# Nanobody edits against a bacterial cupin domain-containing protein

Target, a bacterial cupin domain-containing protein: MEARDIIKKLRLKPLEPEGGYFREIFRSEIEIDARQIRPEYDGMRALFTVIYYLITEDTSSAPHRLLSDEIWFFHTGDPVELLIASPQNKTRRIILGEDILDGQKFQAHIPAGWTQSARLFAVKRGFALVSTVVMPGFEEKDFSLVK

Starting nanobody, numbered sequentially like the target: QVQLQESGGGLVQAGGSLRLSCAASGGTSSIGAMAWFRQAPGKAREFAAGISRKGTITDYEDSVKGRFTISRDNAKNTMYLQMNSLKPEDTAVYYCAAARWDLFNEHYEESEYHYWGKGTQVTVSS

A model of the two together, with the target as the first chain:
Amino acid sequence: MEARDIIKKLRLKPLEPEGGYFREIFRSEIEIDARQIRPEYDGMRALFTVIYYLITEDTSSAPHRLLSDEIWFFHTGDPVELLIASPQNKTRRIILGEDILDGQKFQAHIPAGWTQSARLFAVKRGFALVSTVVMPGFEEKDFSLVK
Amino acid sequence: QVQLQESGGGLVQAGGSLRLSCAASGGTSSIGAMAWFRQAPGKAREFAAGISRKGTITDYEDSVKGRFTISRDNAKNTMYLQMNSLKPEDTAVYYCAAARWDLFNEHYEESEYHYWGKGTQVTVSS
Repeated sequence: MEARDIIKKLRLKPLEPEGGYFREIFRSEIEIDARQIRPEYDGMRALFTVIYYLITEDTSSAPHRLLSDEIWFFHTGDPVELLIASPQNKTRRIILGEDILDGQKFQAHIPAGWTQSARLFAVKRGFALVSTVVMPGFEEKDFSLVK
Repeated sequence: QVQLQESGGGLVQAGGSLRLSCAASGGTSSIGAMAWFRQAPGKAREFAAGISRKGTITDYEDSVKGRFTISRDNAKNTMYLQMNSLKPEDTAVYYCAAARWDLFNEHYEESEYHYWGKGTQVTVSS
């Protein structure tokens, strides 16, 4: 199974400007006034959104921040190196993957406002497929790139 | 019972290097992740570096990243810490720690580790 087969089967599209390939697979019909959660929101958001996300050998998740909390769920492929940093620049590294007896994880939580980036860790298959859940749901205005 | 023995500590001038070793004995098949923690006088013991059971994942405390290198030789049941560009702030007792292979979740937390050495003193003079 190759990255291009996954892209075609799951109808993934390039994710700009972050990198990789994605498709939103669910957006909650329930909305909430997200200003009640954090004042930085400008109004209503879906309760949550879910995407497929694919990182390939030649792509990565560029450093960025979201206003919302995000959870990554590893499905298959090469392990993923997820780098996160608090607003005070305290850094952590999480390896998503199947080898849980060697410290890899099936899921990771990225707190709201933290910087995150990701890339393949030990390239053998040339891709990693995950899902992410964003709570409150993703809007483009909630996203910013970090250098 | 798993036993851990540190060695390689001592006195070194700032800018110098030391290599710490941690030899494991007794029941070593139960050992998973290993780590170095350090405790400066009057401070809490803190994580310095960690290494997964197979050695494929390494983690470092931010202040030592790029200067310290953790490694392990599972055939010898020994873990190492190569410490380069040492600073007076690195002065501490360094402890070897090991986790049971089936209970490990992350390198940073003392509570992840079941077996501890007695520590070795590293002193960096300015």

All complexes were modelled, and every binding outcome is a prediction rather than a measurement.

## Step 1: S52M and I57H

With S52M and I57H, the modelled interface deteriorated sharply from the starting design, the initial incumbent. In the binder's CDR2 loop, Ser52 had hydrogen-bonded to target Asp102, while Ile57 lay against target Ile95 and Gly103. The variant could not be placed reliably. Methionine lacks serine's hydroxyl and histidine is more polar than isoleucine, so either edit could have been responsible.

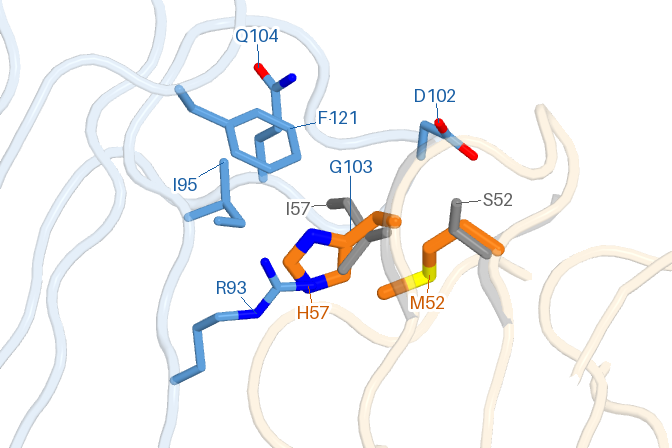
S52M and I57H laid onto the incumbent's pose near target Ile95, Asp102 and Gly103, with old side chains gray, new ones orange and target residues blue. Each close-up shows one of several predicted models, with close polar atoms joined by dashes; the text goes by what most predictions agree on, which may be fewer bonds.

## Step 2: F104Y and N105E

The CDR3 edits F104Y and N105E lowered predicted affinity. Binder Phe104 had rested on target Gly103, and the backbone of binder Asn105 had hydrogen-bonded to target Lys105. Glutamate might in principle pair with that lysine, but the variant's position was too uncertain to show such a contact.

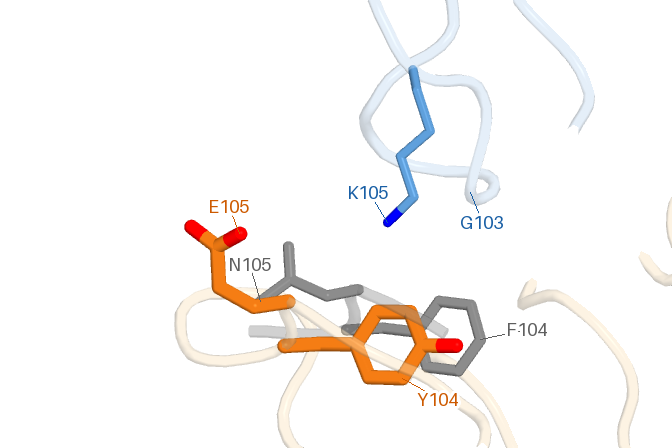
F104Y and N105E beside target Gly103 and Lys105.

## Step 3: S52G and F104Y

A variant carrying S52G and F104Y scored far below the incumbent. No dependable binding geometry emerged. Glycine removed the hydroxyl that Ser52 had offered target Asp102, while tyrosine added one to the ring beside target Gly103. Either change in polarity may have been costly.

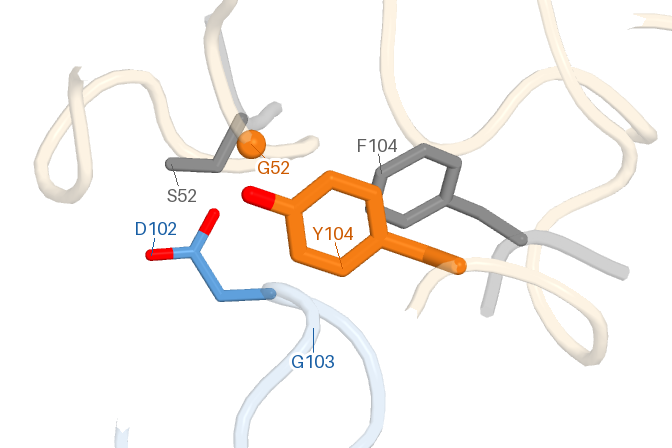
S52G and F104Y with target Asp102 and Gly103.

## Step 4: T56K and E109D

T56K and E109D together made the nanobody much less likely to bind, by the model. Thr56 in CDR2 had hydrogen-bonded to target Asp102, whereas Glu109 in CDR3 had no consistent partner. The new contacts were unresolved. Although lysine complements aspartate in charge, its length may have suited this short-range contact poorly.

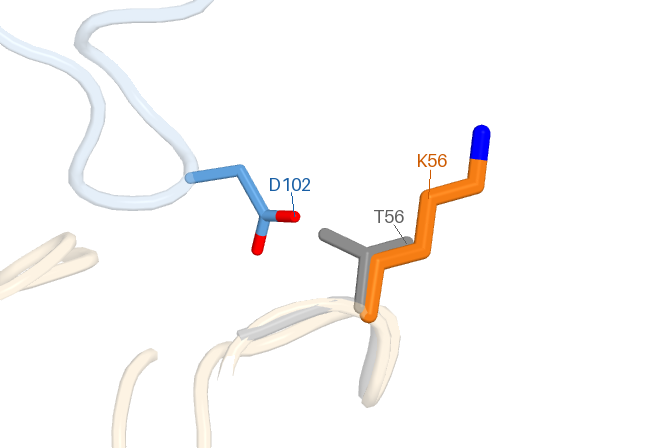
T56K overlaid on the incumbent's pose near target Asp102.

## Step 5: S52D and Y108F

Predicted affinity was far lower with S52D and Y108F. Ser52 had bonded to target Asp102, and Tyr108 in CDR3 had leaned against target Arg92. The model found no convincing placement. An aspartate at 52 would be expected to repel Asp102, though the loss of the tyrosine hydroxyl could also have contributed.

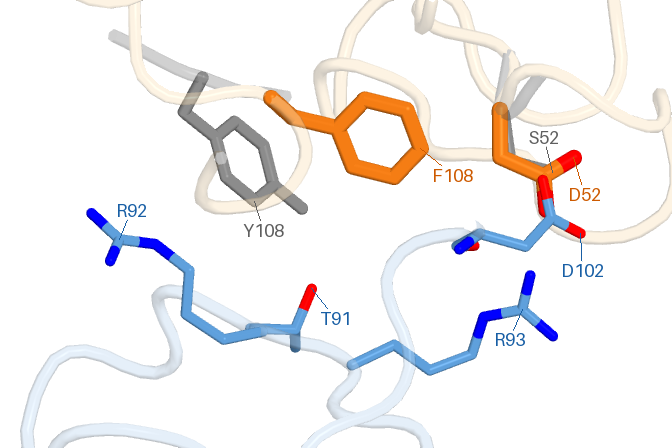
S52D and Y108F overlaid on the incumbent's pose near target Arg92, Arg93 and Asp102.

## Step 6: F104Y and Y108E

Combining F104Y with Y108E caused the modelled interface to deteriorate severely. The original rings had covered target Gly103 and Arg92, respectively, and the replacements could not be located with confidence. Glutamate offered the arginine an opposite charge but gave up a broad aromatic face. Every variant containing F104Y had fared worse, although none carried it alone.

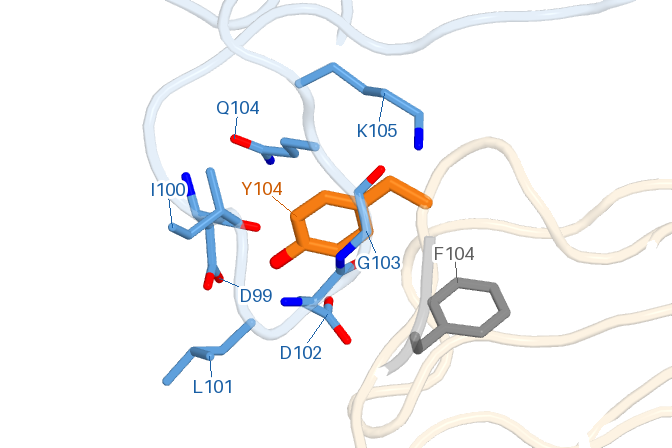
F104Y overlaid on the incumbent's pose beside the target loop from Asp99 to Lys105.

## Step 7: K54L and T56I

The CDR2 pair K54L and T56I was expected to reduce affinity greatly. Lys54 had formed a salt bridge with target Asp99 and met target Asp102 through both a backbone hydrogen bond and close packing. Thr56 had also bonded to Asp102. The variant's orientation was unsettled, plausibly because two hydrophobic side chains were a poor match for this acidic loop.

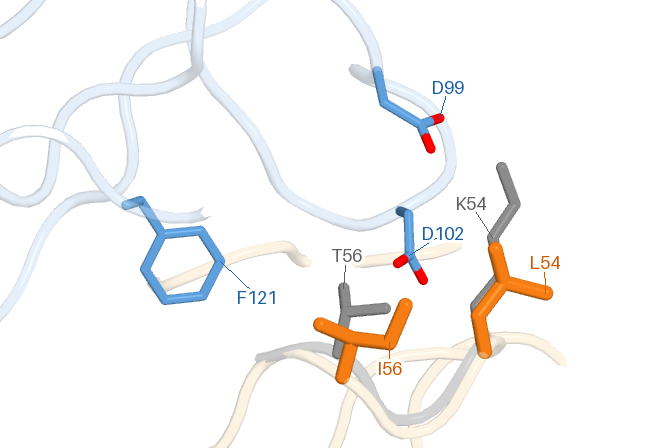
K54L and T56I overlaid on the incumbent's pose near target Asp99, Asp102 and Phe121.

## Step 8: I57L and T58S

The design with I57L and T58S scored well below the incumbent, by a wide margin. Ile57 had fitted against target Ile95 and Gly103, and the backbone of Thr58 had bonded to Arg93 in a target strand. No trustworthy complex resulted. Both edits were conservative, but both removed beta branching, which may have helped hold this stretch of CDR2 in an extended shape.

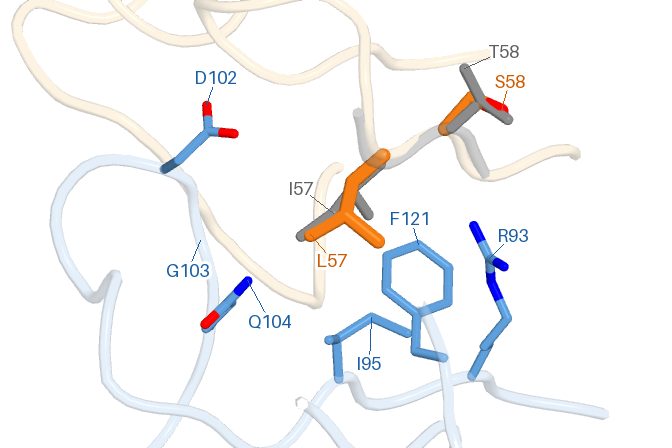
I57L and T58S overlaid on the incumbent's pose near target Arg93, Ile95 and Gly103.

## Step 9: R53Y and Y108S

By the model, binding became far less likely after R53Y and Y108S. Arg53 in CDR2 had used its backbone to bond to target Asp102, and Tyr108 had contacted target Arg92. Where the variant would sit remained unclear. Possible costs were the loss of positive charge near the acidic loop and the loss of the ring against Arg92.

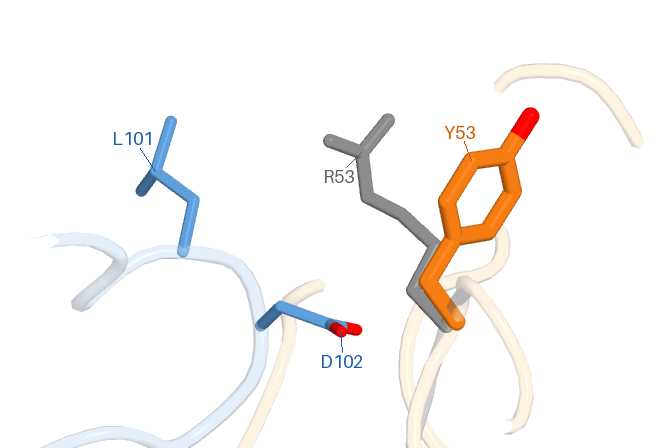
R53Y overlaid on the incumbent's pose near target Leu101 and Asp102.

## Step 10: S52N and T56M

S52N with T56M brought a steep fall in predicted affinity. Both original residues had hydrogen-bonded to target Asp102, and neither replacement had a reliable modelled position. Asparagine can still donate hydrogen bonds, but both new side chains were larger and may have crowded the aspartate.

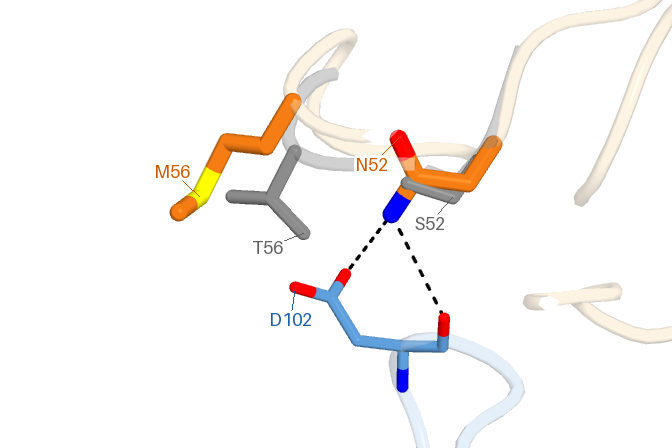
S52N and T56M around target Asp102.

## Step 11: R53Q and Y108W

The modelled interface deteriorated greatly under R53Q and Y108W. The earlier contacts, from the Arg53 backbone to target Asp102 and from Tyr108 to target Arg92, could not be confirmed in the poorly defined complex. Glutamine again removed a positive charge, and tryptophan may have been too bulky despite being aromatic. The starting design remained the incumbent.

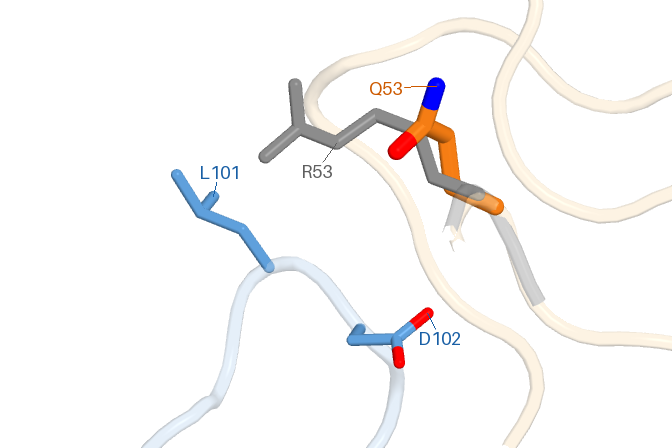
R53Q beside target Leu101 and Asp102.

## Step 12: D59S and N105T

With D59S and N105T, the design scored above the incumbent and replaced it. Asp59 in CDR2 had only grazed target Arg93, and Ser59 had no lasting contact. Thr105 kept the backbone hydrogen bond to target Lys105. Elsewhere, binder Ile57 gained contact with target Gln104, and framework Asp62 settled against target Thr91. These additions suggested a subtle reseating, but the edited residues' own contacts did not explain the gain.

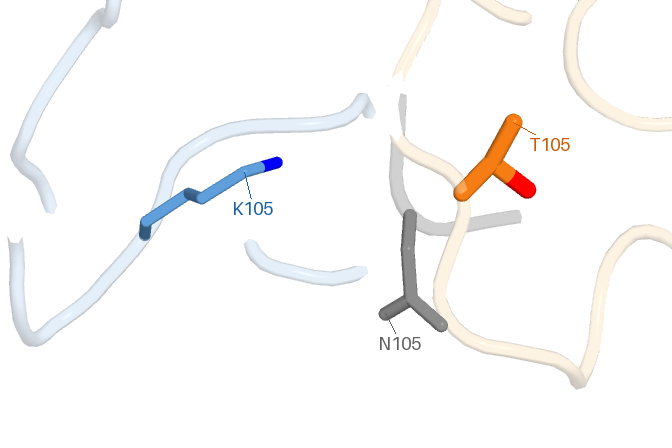
N105T beside target Lys105.

## Step 13: S59F

The single edit S59F raised predicted affinity and was carried forward. Where serine had lacked a steady partner, Phe59 lay against target Arg93. Binder Ile57 also exchanged its contact with target Gln104 for one with target Phe121. The gain belonged to this edit, probably because an aromatic face suits arginine's long side chain and flat, charged tip.

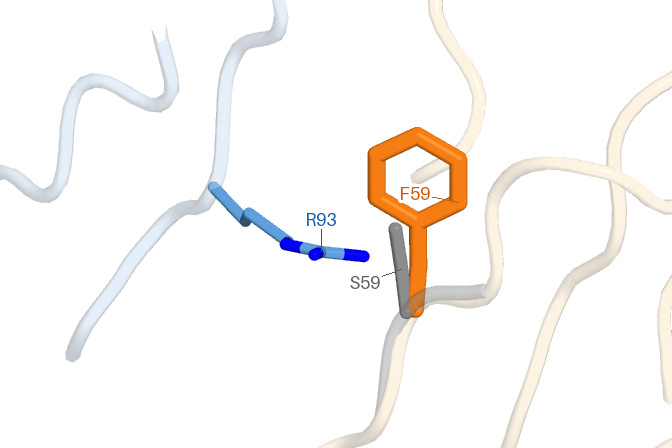
S59F beside target Arg93.

## Step 14: T105N and Y108F

Reverting position 105 with T105N while adding Y108F was expected to reduce affinity substantially. In the incumbent, Thr105 only brushed target Lys105, while Tyr108 lay on target Arg92 and hydrogen-bonded to the backbone of target Arg93. The variant had no well-defined placement. Because the starting design had accommodated Asn105, the missing tyrosine hydroxyl was the likelier cause, though it was not isolated.

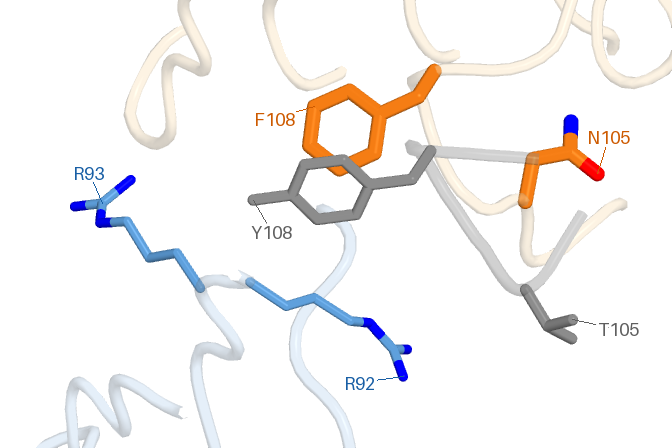
T105N and Y108F, with target Arg92 and Arg93.

## Step 15: F59H and E106G

F59H and E106G left the nanobody less likely to bind, by the model. His59 preserved the ring contact with target Arg93 and added a hydrogen bond to its backbone. In CDR3, however, Glu106 had formed a salt bridge with target Lys105, which Gly106 scarcely reached. Losing that charge pair, perhaps with added loop flexibility, may have outweighed the new bond.

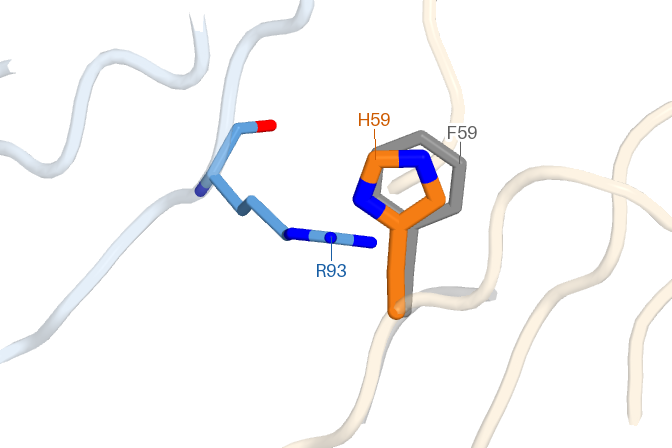
F59H beside target Arg93.

## Step 16: K54Y and E106H

Predicted affinity dropped far below the incumbent's with K54Y and E106H. The edits removed the charged side chains behind two salt bridges, binder Lys54 to target Asp99 and binder Glu106 to target Lys105. The model could not settle on an arrangement. The result was consistent with a need for complementary charges, without showing which mattered more.

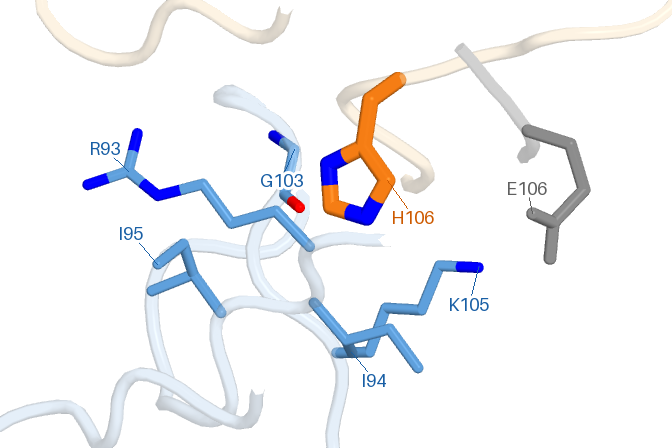
E106H overlaid on the incumbent's pose near target Ile95, Gly103 and Lys105.

## Step 17: T56G and H107F

The modelled interface improved with T56G and H107F, and both were kept. Gly56 still hydrogen-bonded to target Asp102, using its backbone, so the threonine side chain was dispensable here. In CDR3, His107 had made only glancing contact with target Gly103, whereas Phe107 lay against it. Glycine may have eased the CDR2 turn, and phenylalanine may have covered the target's exposed backbone better. Their contributions were not separated.

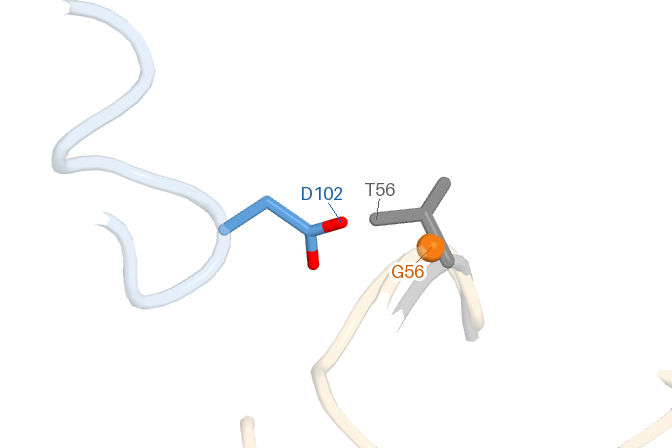
T56G beside target Asp102.

## The final design and the target's preferences

The design from step 17 was the best overall. It carried T56G, D59F, N105T and H107F relative to the start, and had a confidently modelled interface and much higher predicted affinity.

Final nanobody: QVQLQESGGGLVQAGGSLRLSCAASGGTSSIGAMAWFRQAPGKAREFAAGISRKGGITFYEDSVKGRFTISRDNAKNTMYLQMNSLKPEDTAVYYCAAARWDLFTEFYEESEYHYWGKGTQVTVSS

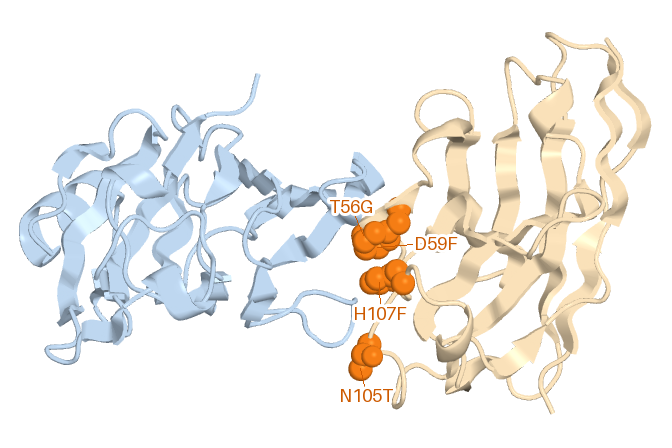
The final complex, with the target pale blue, the binder pale orange and side chains that differ from the start as orange spheres.

The predictions favored a compact set of hydrogen-bond donors around target Asp102, supplied by the binder's Ser52 and the backbones of Arg53, Lys54 and Gly56. Lys54 also paired with target Asp99, while Arg53 bonded to the backbone of target Leu101. Nonpolar side chains covered the neighboring surface, with binder Ile57 on target Ile95 and Phe121, Trp101 on target Leu101, and Phe107 on target Gly103.

Along the target's strand, the model favored aromatic rings against arginines: Phe59 on Arg93, and Tyr108 on Arg92 with a hydrogen bond to the Arg93 backbone. The backbone of binder Thr58 also bonded to Arg93, and framework Asp62 bonded to the backbone of target Thr91. Acidic binder residues matched the target's positive charges, Glu109 pairing with Arg92 and Glu106 with Lys105, which also bonded to the backbone of binder Thr105.

The predictions argued against replacing Ser52 or Tyr108, enlarging position 56, removing the charges at 53, 54 or 106, adding a hydroxyl to Phe104, or giving up beta branching at 57 and 58. These cautions all came from paired edits and were therefore provisional. The only benefit isolated by a single edit was phenylalanine at 59, facing target Arg93.